Target, the serine/threonine-protein kinase RsbW from Micrococcales: MNGDEPVLRARVEGRAEIAFVDAVLDALEGIWSRADVADADRMLFGLAVSEIATNVVTHAPDDAEVRVTADLEVGRTALTAIIRDTAWPVDIAWADVSMPGPEAESGRGLALAREALDVLDHHVDHGNVWTLVRRLA

Starting minibinder, 75 residues: SEELYRQAYKTSAGRLLRLSGIPPTMPPDEAADALFDRKGEPLERIAESLVRSTPPGKRSPLVRALAERLAERRQ

Here is the predicted structure of the unmutated complex.
């Protein structure tokens, strides 16, 4: 009854390119215009989503066949995003993701995303799957 | 321009500005002030994380402005 029933959903699909990140940000802006979510929560969740989406598109091979999706959801108690690609699991050195290096902009983005989220998870299922959750209130 | 926006999206600081509704053409000191006008300690923590993860010699003008404000607030 009081489960986290979704209020709004959006799905973005595209090729693994920077235009996908733009589309995700546009979708988030569309959701925010229709949802009553605190400004800080919108901004922090959006930052986290954009950082993960950027990592996905920048680590994809220069291969037009890699597809990416982002499923965005606003619930009563949480904001959730699932970001998927169709690339084989690229060898993302998880140590680099956890400890930003001198030139690792993607490592900095993951650190920022982790700071902004309650859950940041990755697993493999026909490619990479990222789960992002920010709890509200 | 479109190219300026695309360049801004290549850094976490630029994405933070976009998500905050702050144009990339805003002067860095003004942009930093606008970020700190937003509610919530989480924004300050994000700014701290951004500054901490960016070596001093590689900080953009925006990141330097953020660092200055964080130092002032800790006094």
């Amino acid at each position: 009854m009081n489960g986290d029933e979704p209020v709004l959903r959006a799905r973005v699909e595209g090729r693994a390119e920077i235009a996908f990140v733009d589309a995700v940000l546009d979708a988030l802006e569309g959701i925010w215009s229709r949802a009553d979510v605190a400004d800080a929560d919108r901004m922090l969740f959006g930052l986290a989503v954009s950082e993960i989406a950027t990592n996905v598109v920048t680590h994809a091979p220069d291969d037009a066949e890699v597809r990416v999706t982002a499923d965005l959801e606003v619930g009563r108690t949480a904001l959730t995003a699932i970001i998927r690609d169709t690339a084989w699991p690229v060898d993302i050195a998880w140590a680099d993701v956890s400890m930003p290096g001198p030139e690792a902009e993607s490592g900095r983005g993951l650190a920022l995303a982790r700071e902004a989220l309650d859950v940041l998870d990755h697993h493999v299922d026909h490619g990479n799957v990222w789960t992002l959750v920010r709890r509200l209130a | 321009s479109e190219e300026l926006y695309r360049q801004a999206y290549k850094t976490s600081a630029g994405r933070l500005l976009r998500l905050s509704g702050i144009p990339p053409t805003m002067p860095p000191d003004e942009a930093a002030d606008a970020l700190f006008d937003r509610k919530g300690e989480p924004l300050e923590r994000i700014a701290e994380s951004l500054v901490r993860s960016t070596p001093p010699g590689k900080r953009s003008p925006l990141v330097r402005a953020l660092a200055e404000r964080l130092a002032e607030r800790r006094q």

The site on the target is mostly helical. Nonpolar L25, M43, L44, L47 and L112 lie among acidic residues, including D22, D26, E29, D39, E51 and E115, while R108 and a loop running from P100 to E105 complete the surface. All structures and binding outcomes here come from computed predictions, not measurements. Each step mutates the parent, meaning the best design so far, and is compared with it.

## Step 1

Is S12->Y likely to harm binding?

Prediction: Yes, likely harmful. In binder helix 2, S12 hydrogen-bonds to target E51 and E105. The tyrosine variant cannot be placed reliably, so its contacts are unknown, though the ring may be too large for this position.

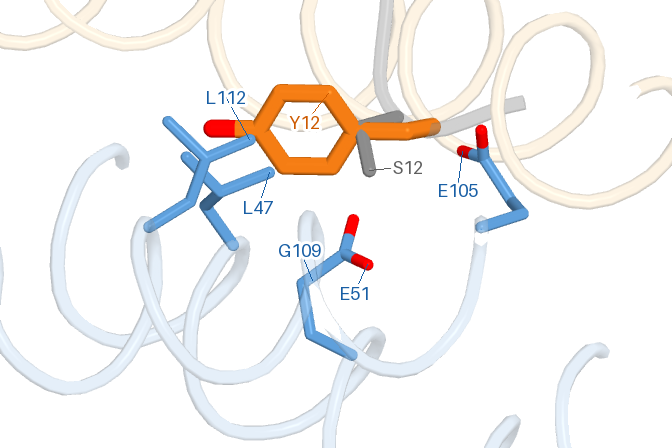
S12->Y is overlaid on the parent's pose, with the old side chain gray, the new one orange, and target L47, E51, E105, G109 and L112 blue. Throughout, dashed lines are the polar contacts of just the one model drawn; a bond that most other predictions lack is treated as absent in the text.

## Step 2

Is L43->M likely to reinforce the interaction?

Prediction: No, likely left as is. Either nonpolar side chain in binder helix 4 rests against target M43. Binder P55 gains contact with target P102, but the parent is retained.

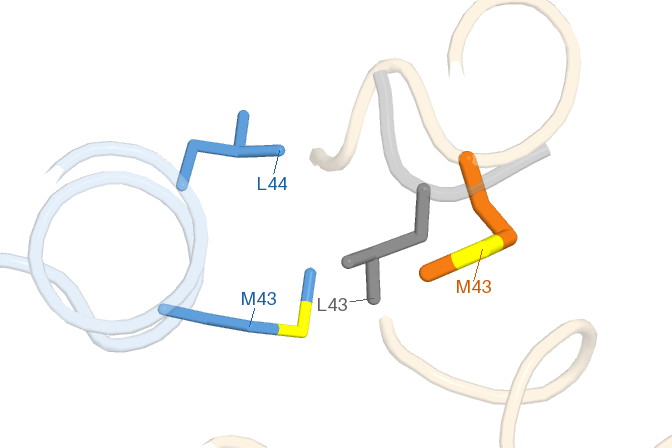
L43->M is shown with target M43 and L44.

## Step 3

Does L19->V disrupt association with the target?

Prediction: No, association is promoted, and this variant becomes the parent. Both residues, in binder helix 2, nestle against target L25, G46 and L47. The unchanged partners do not explain the gain, though leucine's shape may fit less comfortably.

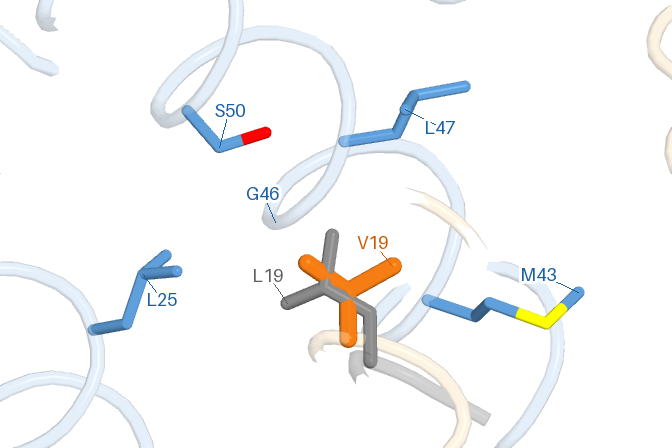
L19->V is shown with target L25, G46 and L47.

## Step 4

Does V19->E strengthen or weaken the complex?

Prediction: It does neither, so V19 stays. Glutamate still meets target L25, G46 and L47, presumably through its methylene groups. Binder R18 loses its salt bridges to target D26 and E29 at no evident cost.

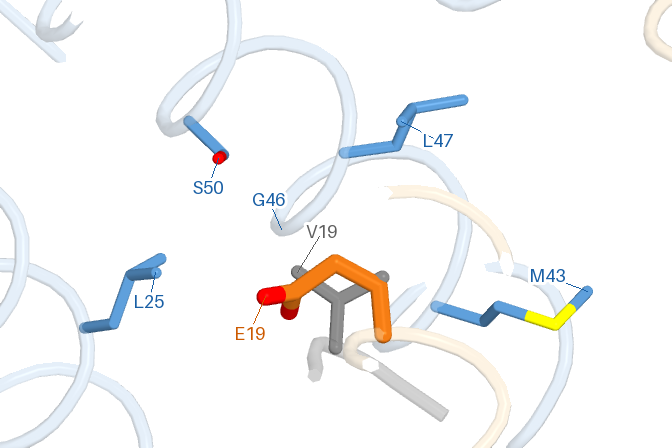
V19->E is shown with target L25, G46 and L47.

## Step 5

What is the expected outcome of V19->A with S20->A?

Prediction: Probably unchanged binding, and neither is kept. In helix 2, binder A19 touches target M43 and L47, giving up L25 and G46. Binder A20 lies against target M43 as serine does, so small side chains seem sufficient here.

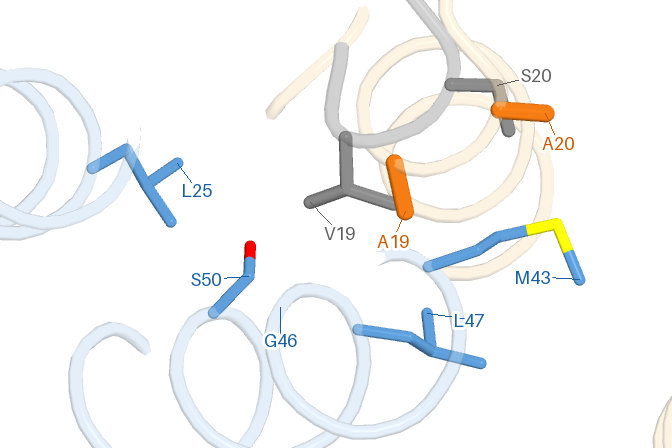
V19->A and S20->A are shown with target L25, M43, G46 and L47.

## Step 6

Is binding preserved, improved or reduced following Y9->N?

Prediction: Preserved, and the parent stands. Y9 in binder helix 1 only grazes target D22, whereas asparagine hydrogen-bonds to it. That bond may simply replace bonds to water.

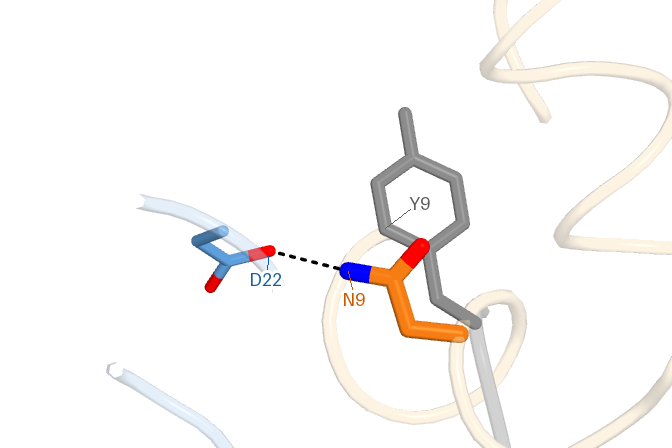
Y9->N is shown with target D22.

## Step 7

Are S20->F and T54->R together likely to harm binding?

Prediction: Yes, likely very harmful. Binder F20 keeps serine's contact with target M43, but binder V19 loses target L25 and binder L43 loses target M43. In a binder loop, T54 just brushes target R108, while R54 forms a salt bridge to target E105 and presses against the like-charged R108. Crowding by the ring or charge repulsion could be responsible, but neither mutation is tested alone.

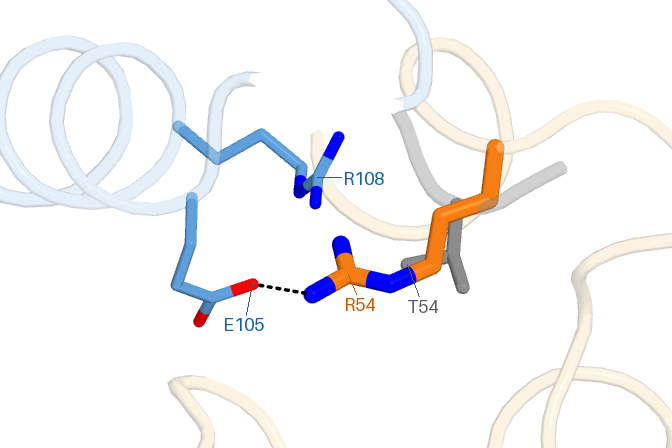
T54->R is shown with target E105 and R108.

## Step 8

Is R18->Q likely to reinforce the interaction?

Prediction: No, likely left as is, so R18 remains. Glutamine in binder helix 2 still leans on target L25 but lacks arginine's salt bridges to D26 and E29, which again appear dispensable. Binder V19 also loses target L25, while binder R45 gains packing against target E115.

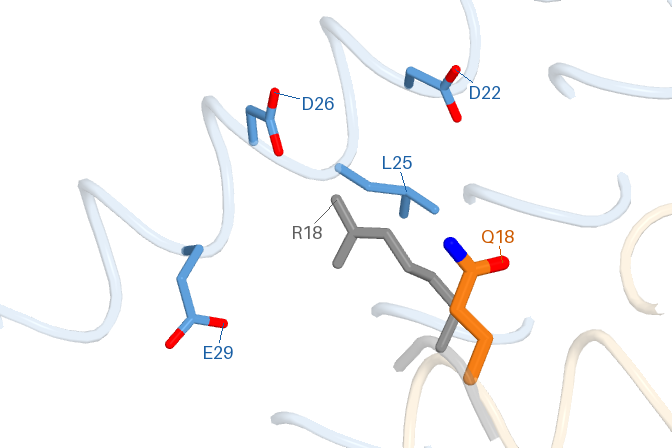
R18->Q is shown with target D22, L25, D26 and E29.

## Step 9

Does S12->A disrupt association with the target?

Prediction: Yes, association is disrupted. Removing the hydroxyl removes the hydrogen bond to target E51, and alanine bonds only through its backbone, to target E105. Elsewhere, binder R18 loses its bridge to target E29, and binder L50 meets target R108. The hydroxyl plausibly matters in this parent.

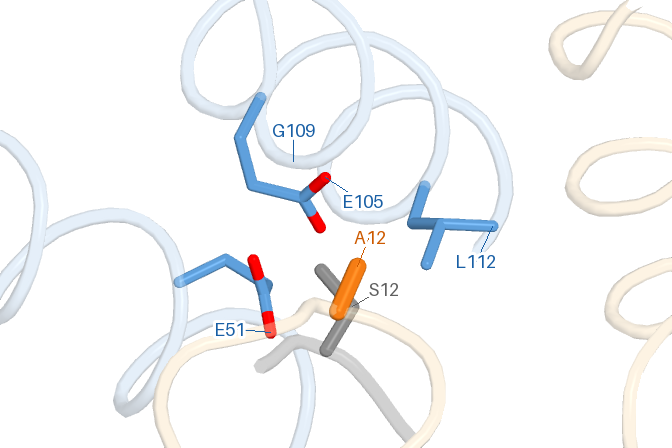
S12->A is shown with target E51, E105, G109 and L112.

## Step 10

Does S53->D with P55->Y strengthen or weaken the complex?

Prediction: It does neither, and the pair is dropped. In binder helix 4, D53 loses serine's packing against target R108 but keeps the backbone hydrogen bond, which needs no particular side chain. In the following loop, Y55 takes over proline's contact with target P102.

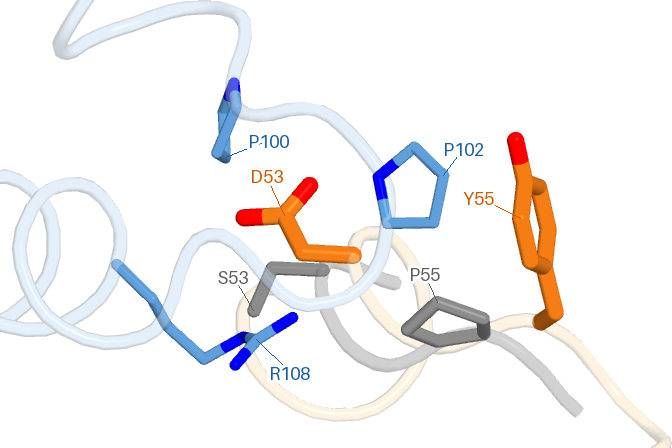
S53->D and P55->Y are shown with target P100, P102 and R108.

## Step 11

What is the expected outcome of P55->W?

Prediction: Probably unchanged binding, so P55 stays. Proline sits against target P102, while tryptophan hardly reaches it. This loop contact seems to contribute little.

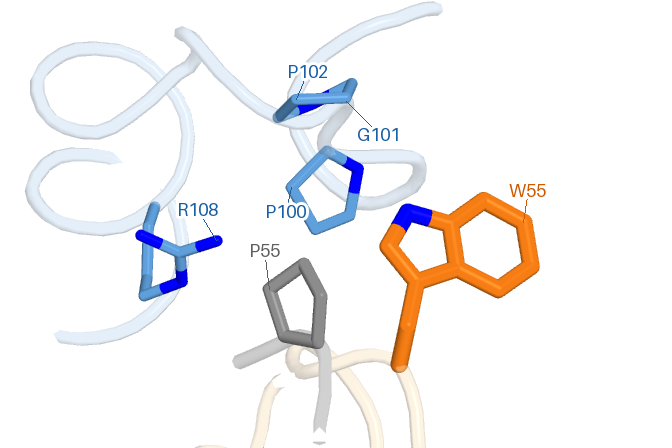
P55->W is shown with target P100, G101, P102 and R108.

## Step 12

Is binding preserved, improved or reduced following K39->F?

Prediction: Greatly improved, and F39 joins V19 in the parent. K39 in binder helix 3 makes only glancing contact with target A40. Phenylalanine spreads across target D39, A40 and M43, probably burying surface that the flexible, charged lysine leaves exposed. Binder S49 also gains contact with target E115.

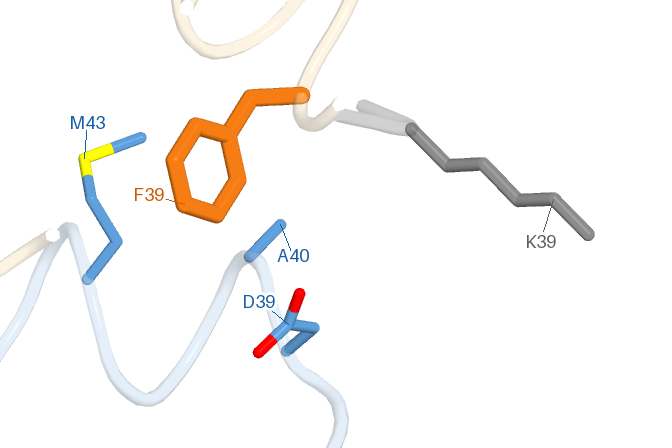
K39->F is shown with target D39, A40 and M43.

## Step 13

Is K58->R likely to harm binding?

Prediction: No, likely neutral, and K58 is retained. This binder loop lysine skims target E103, whereas arginine forms a salt bridge with it. A charge pair between two loops may be too mobile or solvated to help.

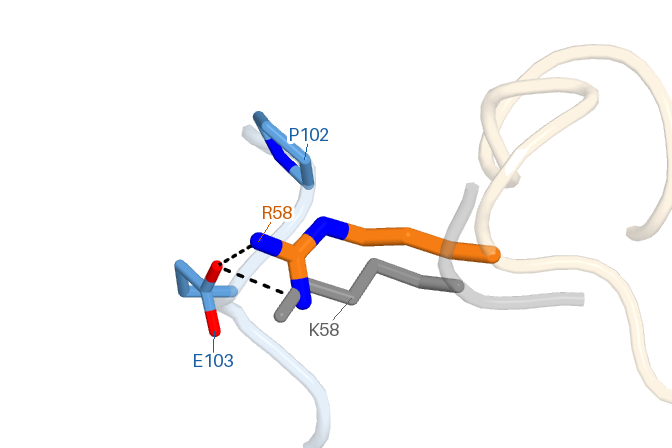
K58->R is shown with target P102 and E103.

## Step 14

Is S12->A likely to reinforce the interaction now that the parent carries F39?

Prediction: No, likely left as is, so S12 stays. Alanine loses the hydrogen bonds to target E51 and E105 and only grazes E51 and L112. Binder R15, I46 and S49 each lose a contact, while R18 meets target D22. These contacts do not explain the milder result than in step 9, though F39 may make the interface more forgiving.

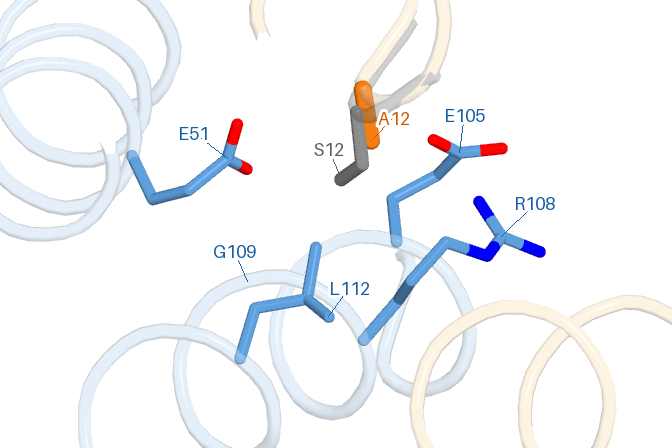
S12->A is shown with target E51, E105, R108 and L112.

## Step 15

Does Y9->L with S49->V disrupt association?

Prediction: No, association is promoted, and both enter the parent. Binder Y9 has no consistent partner, whereas L9 lies against target I18 and D22. In binder helix 4, V49 extends serine's contact with target E115 to A111 and L112. Binder R6 and V19 also gain contacts, while I46 loses target A116. Broader nonpolar packing probably helps, but neither mutation can be credited alone.

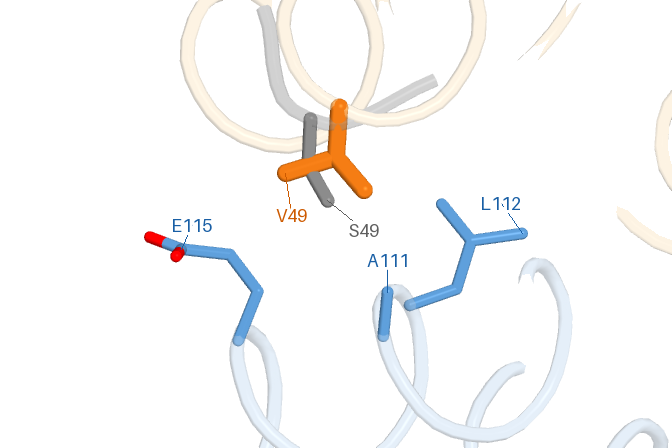
S49->V is shown with target A111, L112 and E115.

## Step 16

Does S53->T strengthen or weaken the complex?

Prediction: It does neither, and S53 remains. Threonine preserves serine's packing and hydrogen bonds with target R108. Larger by a methyl group, it also reaches target P100, without apparent benefit.

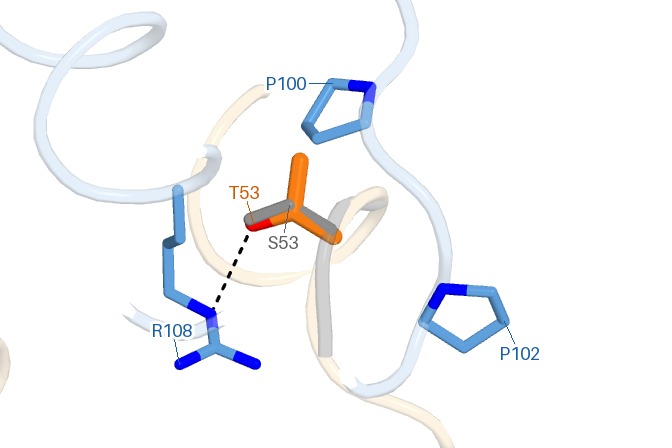
S53->T is shown with target P100, P102 and R108.

## Step 17

What is the expected outcome of T54->S with P55->D?

Prediction: Probably unchanged binding, and neither is kept. In the binder loop, S54 loses threonine's hydrogen bond to target R108 and just brushes P102. Binder D55 settles against target P102, where this parent's proline makes no stable contact. Binder L16 and I46 gain contacts while L50 loses one, so the changes may cancel.

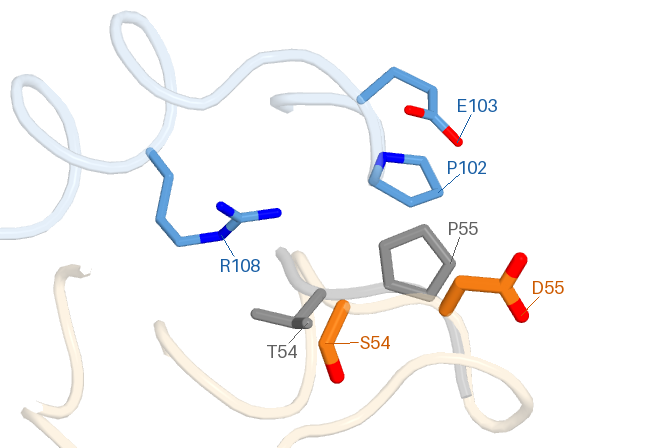
T54->S and P55->D are shown with target P102, E103 and R108.

## Step 18

Is binding preserved, improved or reduced following R6->I?

Prediction: Preserved, and the parent stands. R6 in binder helix 1 touches target A19 and forms a salt bridge with D22. Isoleucine merely rests against D22, suggesting that this charge pair is optional.

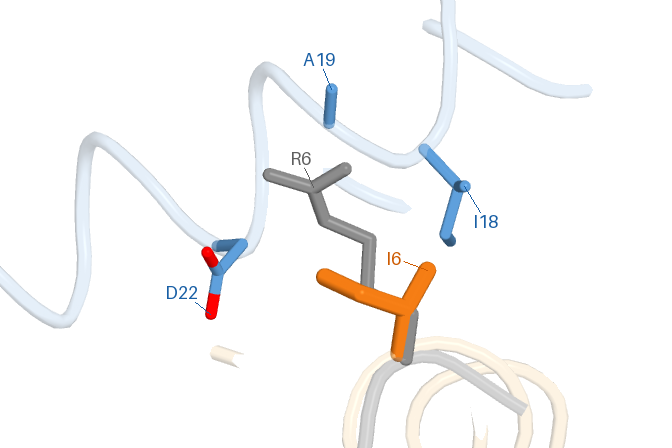
R6->I is shown with target I18, A19 and D22.

## What the predictions favor

The best design carries L19->V, K39->F, Y9->L and S49->V. Its interface is confidently modelled, and it is predicted to bind far better than the start.

Its sequence: SEELYRQALKTSAGRLLRVSGIPPTMPPDEAADALFDRFGEPLERIAEVLVRSTPPGKRSPLVRALAERLAERRQ

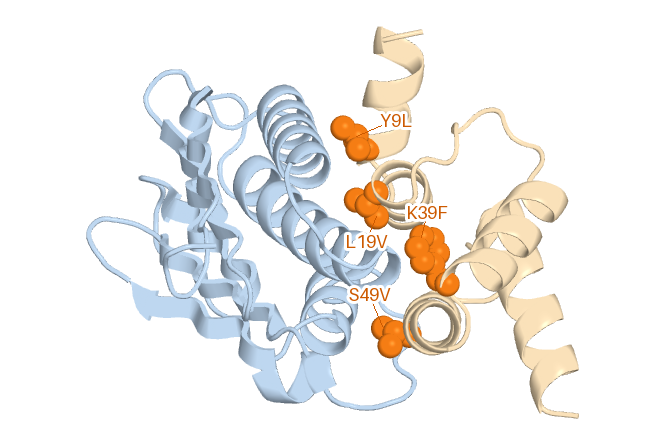
The final complex shows the target in pale blue and the binder in pale orange, with side chains that differ from the start as orange spheres.

The predictions chiefly favor well-fitted nonpolar side chains. The clearest case is phenylalanine at binder position 39, covering target D39, A40 and M43. Binder L9 and V49 are favored as a pair, reaching target I18 and the A111 and L112 patch respectively. At binder position 19, facing target L25, G46 and L47, valine beats leucine, although glutamate is tolerated, as is alanine alongside A20.

Binder position 12 is best kept small, with serine's hydrogen bond to target E51 the safest choice. Binder R15 also pairs with target E51, and binder I46 and L50 cover target leucines, but none of these is mutated here.

The predictions argue against tyrosine at binder position 12 and against combining F20 with R54. They offer little reward for salt bridges from binder positions 6, 18 and 58, or for larger rings at position 55.